Researcher: The target is a putative ankyrin repeat protein from Trichomonas vaginalis, possibly a single domain of it.

Target: MDHLEVVKYLIYCGCNKNEKTDVNNSVIHWATLKGNFDVVEYLVSIRANLNDKNNDGQTPLDLAKENQNENENYRKIVNLLFKAGAR

Starting minibinder: SFYVQYINMDEEELKRAIKEHIDEKLAKLTENPTVGQFLIASIEFGLGFLDAAEREKDPEIKRRMMEKLPQVLRVLRDLIRDFKEAKARQ

In silico complex, binder last:
């Protein structure tokens, strides 16, 4: 079992199909802040809400753009979210 | 490592100890954790346990931690479900 499988397992347990607010929003912002491209990719694949705002009013895309000059993972996340239709 | 303490616990002890740890960690951040915050803390615990197992130098302790990991994950699953249910009643 690897790190991504641990995350997928627990996200699956924590995210019912119809819980579209704080649970999914918190996790995608967390994964974006960590620069975890694979986790963000998974969350996009299960149609997590990509446009919810955190307490600072930021979408996941806003957060990724803010950090994109720090390393390549954030830039990859920006491209991923943009292609998925995030604003 | 900090996580080695869990390998000798039965499932009931494990659930109580992990919940206490997560609750204590979250209490430092907020009086009223959200389901999302509890989920993130649970993920961080599971990843921390796996990281500790991968770094463990003693082959027997490493083997026991890797054998324990599925039970740790099931306990985390159950804690997440319990937390969600408790929040839904509020």
């Amino acid at each position: 079992m690897d790190h991504l499988e641990v995350v997928k397992y627990l996200i699956y347990c924590g995210c019912n199909k119809n819980e579209k607010t704080d649970v999914n929003n918190s996790v995608i912002h967390w994964a974006t802040l960590k620069g975890n491209f694979d986790v963000v990719e998974y969350l996009v694949s299960i149609r997590a809400n990509l446009n919810d705002k955190n307490n600072d009013g930021q979408t996941p895309l806003d957060l990724a753009k803010e950090n994109q000059n720090e390393n390549e993972n954030y830039r990859k996340i920006v491209n991923l979210l943009f292609k998925a239709g995030a604003r | 490592s900090f996580y080695v303490q869990y390998i000798n616990m039965d499932e009931e002890e494990l659930k109580r100890a992990i919940k206490e740890h997560i609750d204590e960690k979250l209490a430092k951040l907020t009086e009223n954790p959200t389901v999302g915050q509890f989920l993130i803390a649970s993920i961080e615990f599971g990843l921390g346990f796996l990281d500790a197992a991968e770094r463990e130098k003693d082959p027997e302790i490493k083997r026991r931690m890797m054998e324990k990991l599925p039970q740790v994950l099931r306990v985390l699953r159950d804690l997440i479900r319990d937390f969600k249910e408790a929040k839904a009643r509020q």

Where is the site?

Modeller: On the target's N-terminal helices and loops, including Leu10, Tyr9 and Trp30, facing binder helices 3 and 4. All structures and binding effects here are computed, not measured.

Researcher: Do E44D and L73R reduce predicted affinity?

Modeller: Yes, sharply. The shorter Asp44 loses the hydrogen bond to target Trp30, while Arg73 brings charge against target Met1, Val6 and Tyr9. Either could be responsible.

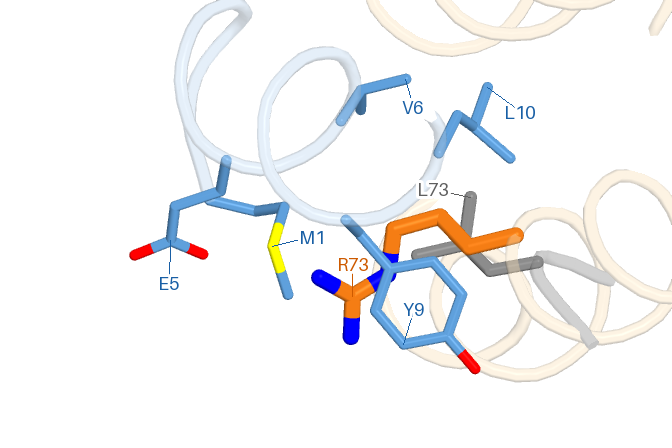
L73R beside target Met1, Val6 and Tyr9, with the old side chain gray, the new orange and the target blue. Here and below, any dashes link polar atoms that lie close in one sampled model; the text goes by what most predictions agree on, which may be fewer bonds.

Researcher: Do L39Y and L50V undermine the reference, our best design so far?

Modeller: Yes, predicted binding falls steeply. Tyr39 trades target Gly14 for Leu10 and Ile11, but binder Ile40, Ile80 and Lys84 lose contacts, perhaps displaced by its bulk. The shorter Val50 also loosens contact with target Asp2 and His3.

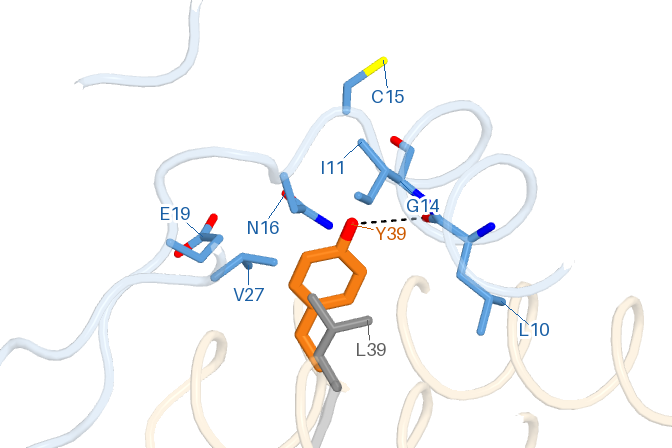
L39Y near target Leu10, Ile11 and Val27.

Researcher: Should I40P and R77V be avoided?

Modeller: Yes, modelled binding drops. Pro40 loses target Val27 and may strain helix 3. Val77 still meets target Tyr9 and Cys13.

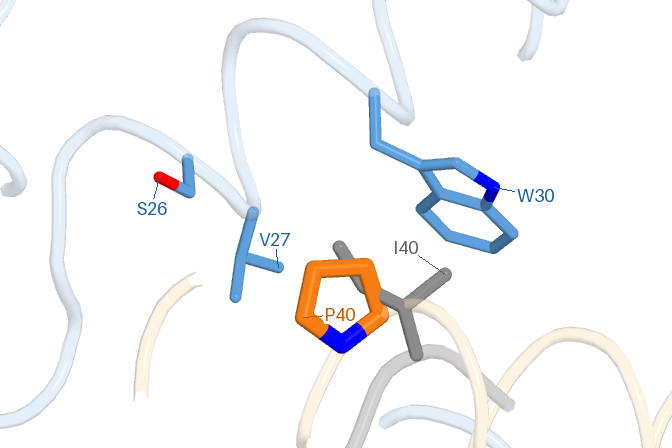
I40P beside target Ser26, Val27 and Trp30.

Researcher: True or false: the E44I, L50F variant would outperform the reference.

Modeller: False, it is expected to fall far behind. Ile44 cannot hydrogen-bond to target Trp30, and Phe50 adds contact with target Met1. Binder Ile40 and Ile43 leave Trp30, suggesting an unfavorable shift.

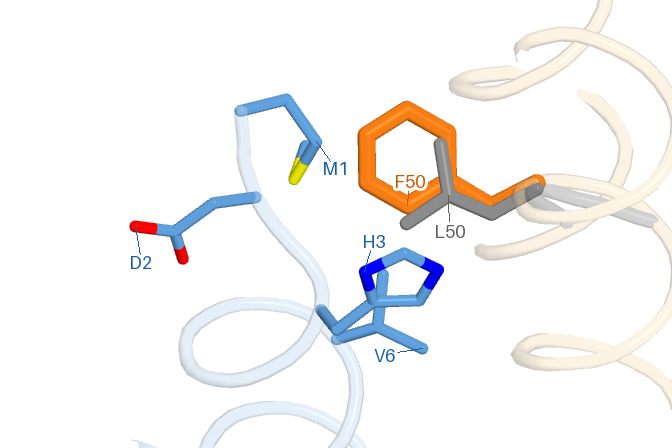
L50F near target Met1, Asp2 and His3, with the old binder laid onto the new pose.

Researcher: Do K28E and G46A reduce predicted affinity?

Modeller: No, they raise it greatly, and this variant becomes the reference. Position 28, in helix 2, makes no lasting target contact, and Ala46 only grazes target Val6 and Leu10. Elsewhere, binder Thr34 and Gln37 engage target Asp22, and binder Gly36 forms a backbone hydrogen bond with target Lys20. Alanine may steady helix 3, but neither replacement can be credited alone.

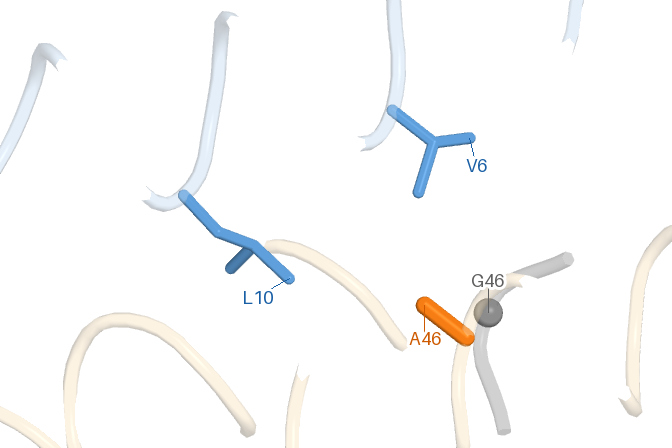
G46A near target Val6 and Leu10.

Researcher: Does L39D undermine the new reference?

Modeller: Yes, severely in the predictions. Binder Leu39 now rests against target Asn16 and Glu19. Aspartate meets target Cys15 instead, and binder Thr34 loses its hold on the target's Lys20–Asp22 loop. Repulsion from Glu19 is a plausible cause.

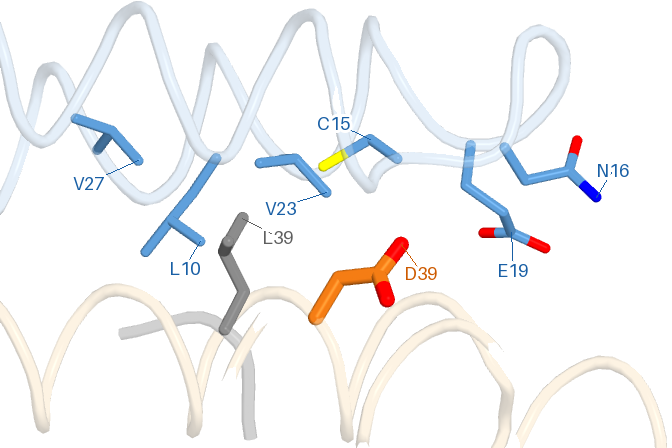
L39D among target Cys15, Asn16 and Glu19.

Researcher: Should Q37N be avoided?

Modeller: No, it boosts predicted binding and joins the reference. Asn37 keeps glutamine's contacts with target Thr21 and Asp22 and adds a hydrogen bond to the Asp22 backbone. Binder Thr30 also bonds to Asp22. The shorter amide seems to fit this loop better.

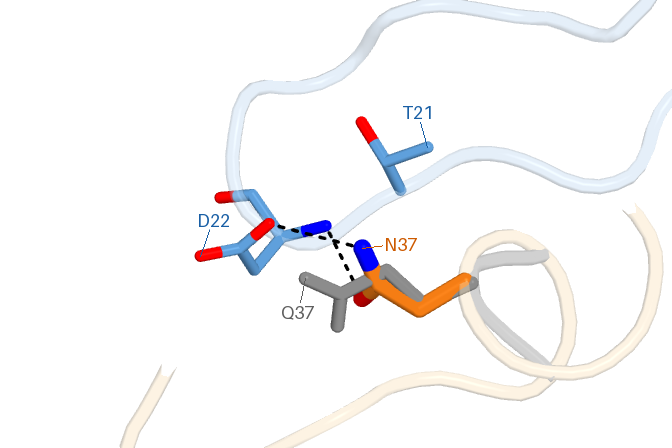
Q37N beside target Thr21 and Asp22.

Researcher: True or false: the L39A variant would outperform the reference.

Modeller: False, a tie is predicted, so leucine stays. Ala39 keeps target Asn16 and loses Glu19. Leucine's bulk seems dispensable, which suggests that aspartate's problem is its charge.

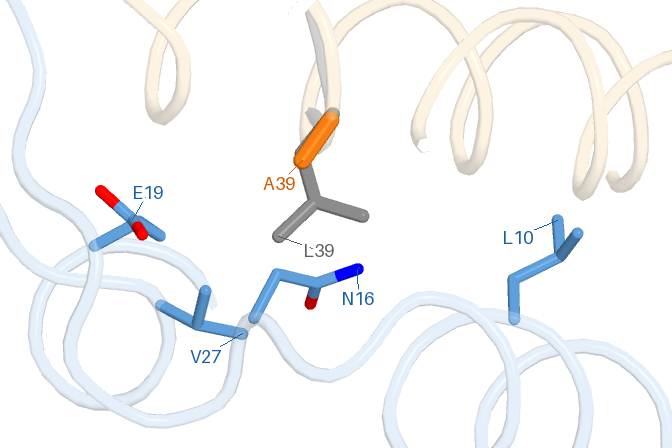
L39A near target Asn16 and Glu19.

Researcher: Do L73F and I80Y reduce predicted affinity?

Modeller: Yes, they do. Phe73 loses leucine's contact with target Leu10. Tyr80 gains hydrogen bonds to target Asn16 and Glu19, but binder Glu44 loses its salt bridge to target Lys34, and binder Leu47 and Leu50 lose contacts. The larger rings may disturb the overall fit.

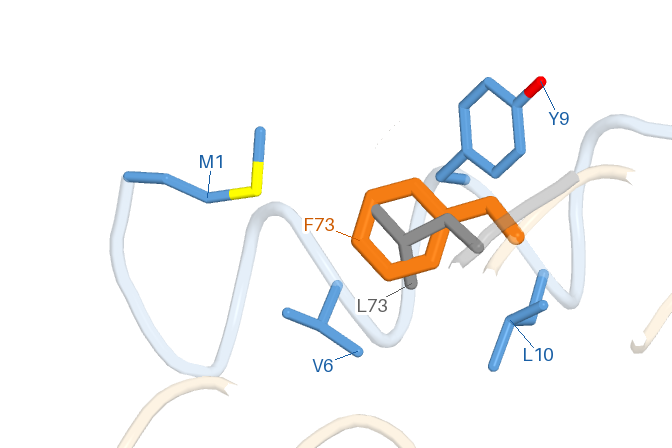
L73F beside target Met1, Val6, Tyr9 and Leu10.

Researcher: Does I40W undermine the reference?

Modeller: Yes, modelled binding weakens. Tryptophan keeps isoleucine's contact with target Trp30 and adds target Thr21 and Asn25. The contacts don't explain the decline.

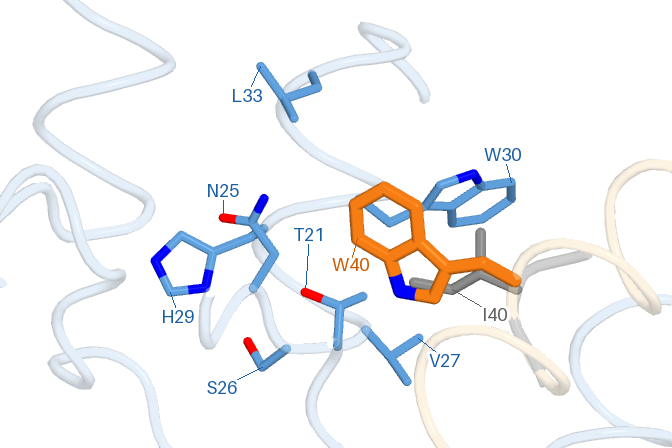
I40W near target Thr21, Asn25 and Trp30.

Researcher: Should L73A be avoided?

Modeller: Not necessarily; it is predicted to be neutral, and isn't kept. Ala73 holds target Met1 and Tyr9 but releases Val6 and Leu10. Binder Ile43 and Ala46 gain contacts with target Val7 and Val6, respectively, perhaps compensating.

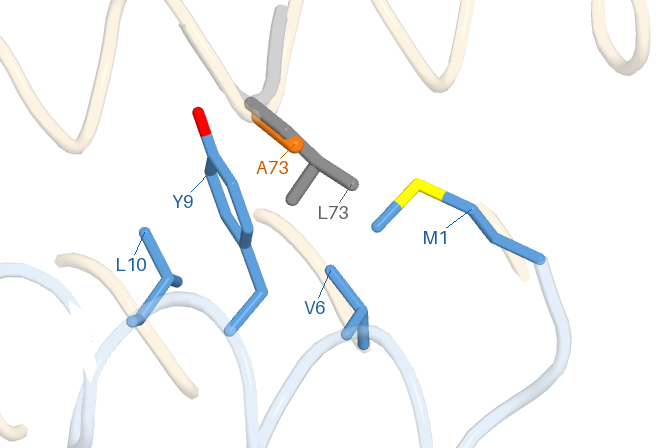
L73A near target Met1, Val6, Tyr9 and Leu10.

Researcher: True or false: the M66I variant would outperform the reference.

Modeller: False, the two are expected to tie. Binder Met66 only brushes target Met1, so losing that contact probably costs little. The reference stands.

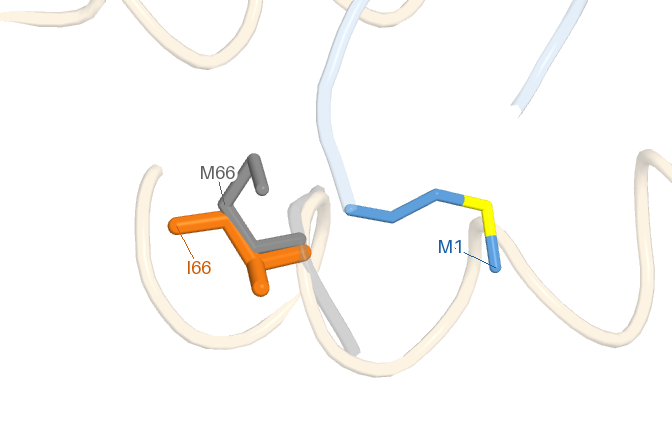
M66I near target Met1.

Researcher: Do E44I and E54K reduce predicted affinity?

Modeller: No, they leave it about as it is, and aren't retained. Ile44 still lies against target Trp30, without the hydrogen bond or the salt bridge to target Lys34. Position 54 stays peripheral. Those polar bonds look optional here, which casts suspicion on L50F in the earlier pairing, though that reference differs.

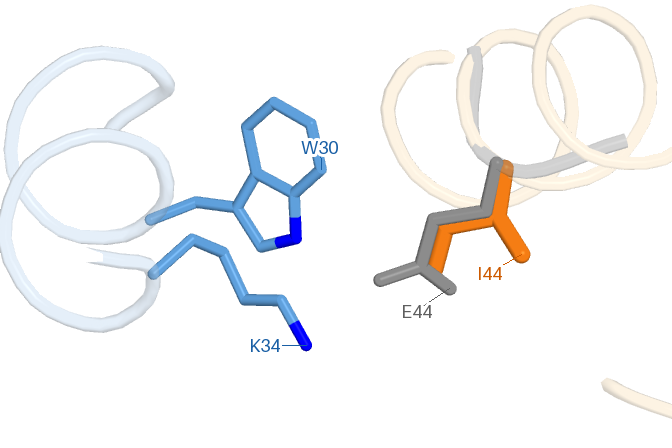
E44I beside target Trp30 and Lys34.

Researcher: Do N37D and A41L undermine the reference?

Modeller: No, the variant keeps pace in the predictions without displacing it. Asp37 preserves the hydrogen bond to the backbone of target Asp22, which may be enough, although it loses the other bond and brings like charges together. Position 41 stays clear of the target.

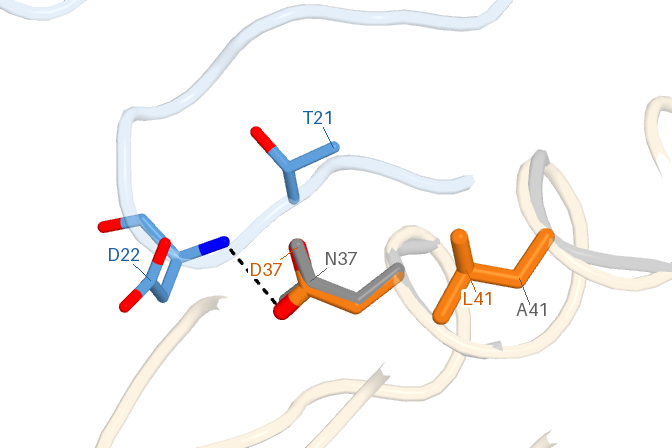
N37D and A41L, with target Thr21 and Asp22.

Researcher: Should L76N be avoided?

Modeller: Not necessarily; computed binding is similar, and leucine stays. Asparagine, close in size, still meets target Leu10, so this spot apparently tolerates a neutral polar group.

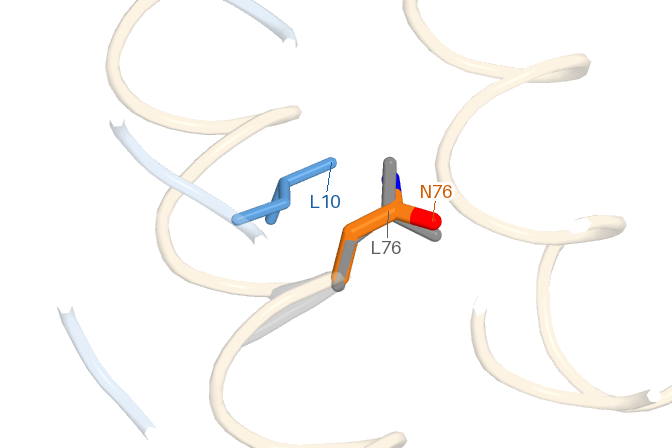
L76N beside target Leu10.

Researcher: True or false: the L69W, L73D variant would outperform the reference.

Modeller: False, it is predicted to do far worse. Trp69 keeps target Met1 and adds Val6, but Asp73 largely abandons leucine's hydrophobic patch, and binder Asp51 loses its hydrogen bond to target His3. Since alanine is tolerated at 73, charge there or bulk at 69 is a likelier cause than lost packing.

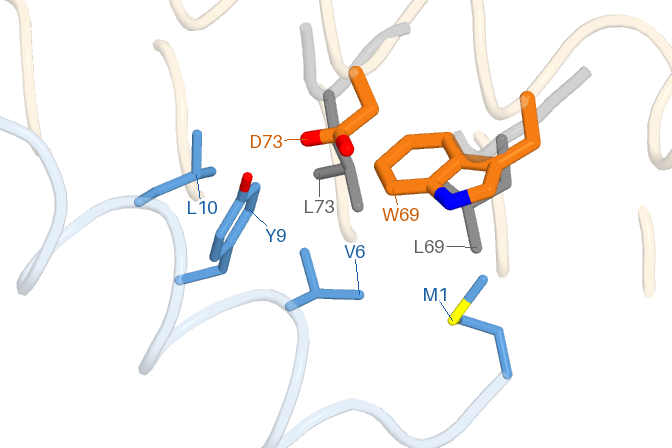
L69W and L73D near target Met1, Val6, Tyr9 and Leu10.

Researcher: Which design is best overall?

Modeller: The one carrying K28E, Q37N and G46A. It has a confidently modelled interface and is predicted to bind far better than the start.

Final binder: SFYVQYINMDEEELKRAIKEHIDEKLAELTENPTVGNFLIASIEFALGFLDAAEREKDPEIKRRMMEKLPQVLRVLRDLIRDFKEAKARQ

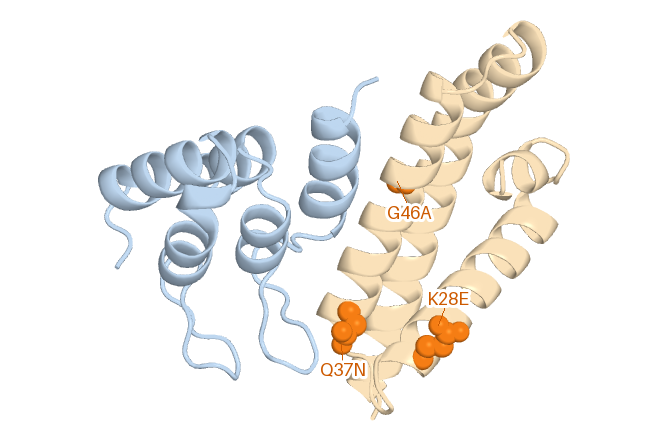
The final complex, with the target pale blue, the binder pale orange and changed side chains as orange spheres.

Researcher: What does this target want from a binder?

Modeller: The predictions favor a polar grip on the target's Lys20–Asp22 loop, from binder Thr30, Thr34, Gly36 and a short hydrogen-bonding side chain at 37, with Glu28 and Ala46 kept together.

Alongside it, aliphatic binder residues Ile40, Ile43, Leu47, Leu50, Leu69 and Leu73 cover the target's N-terminal helix and Trp30. Binder Asp51, Arg77 and Lys84 bond to target His3, Tyr9 and Glu19, respectively. Positions 39 and 73 accept alanine, and 44, 66 and 76 allow some latitude.

The predictions disfavor aspartate at 39 and tryptophan at 40. From paired replacements only, they also caution against charge at 73, proline at 40, changes to Leu50, and aromatic rings at 39, 69, 73 or 80.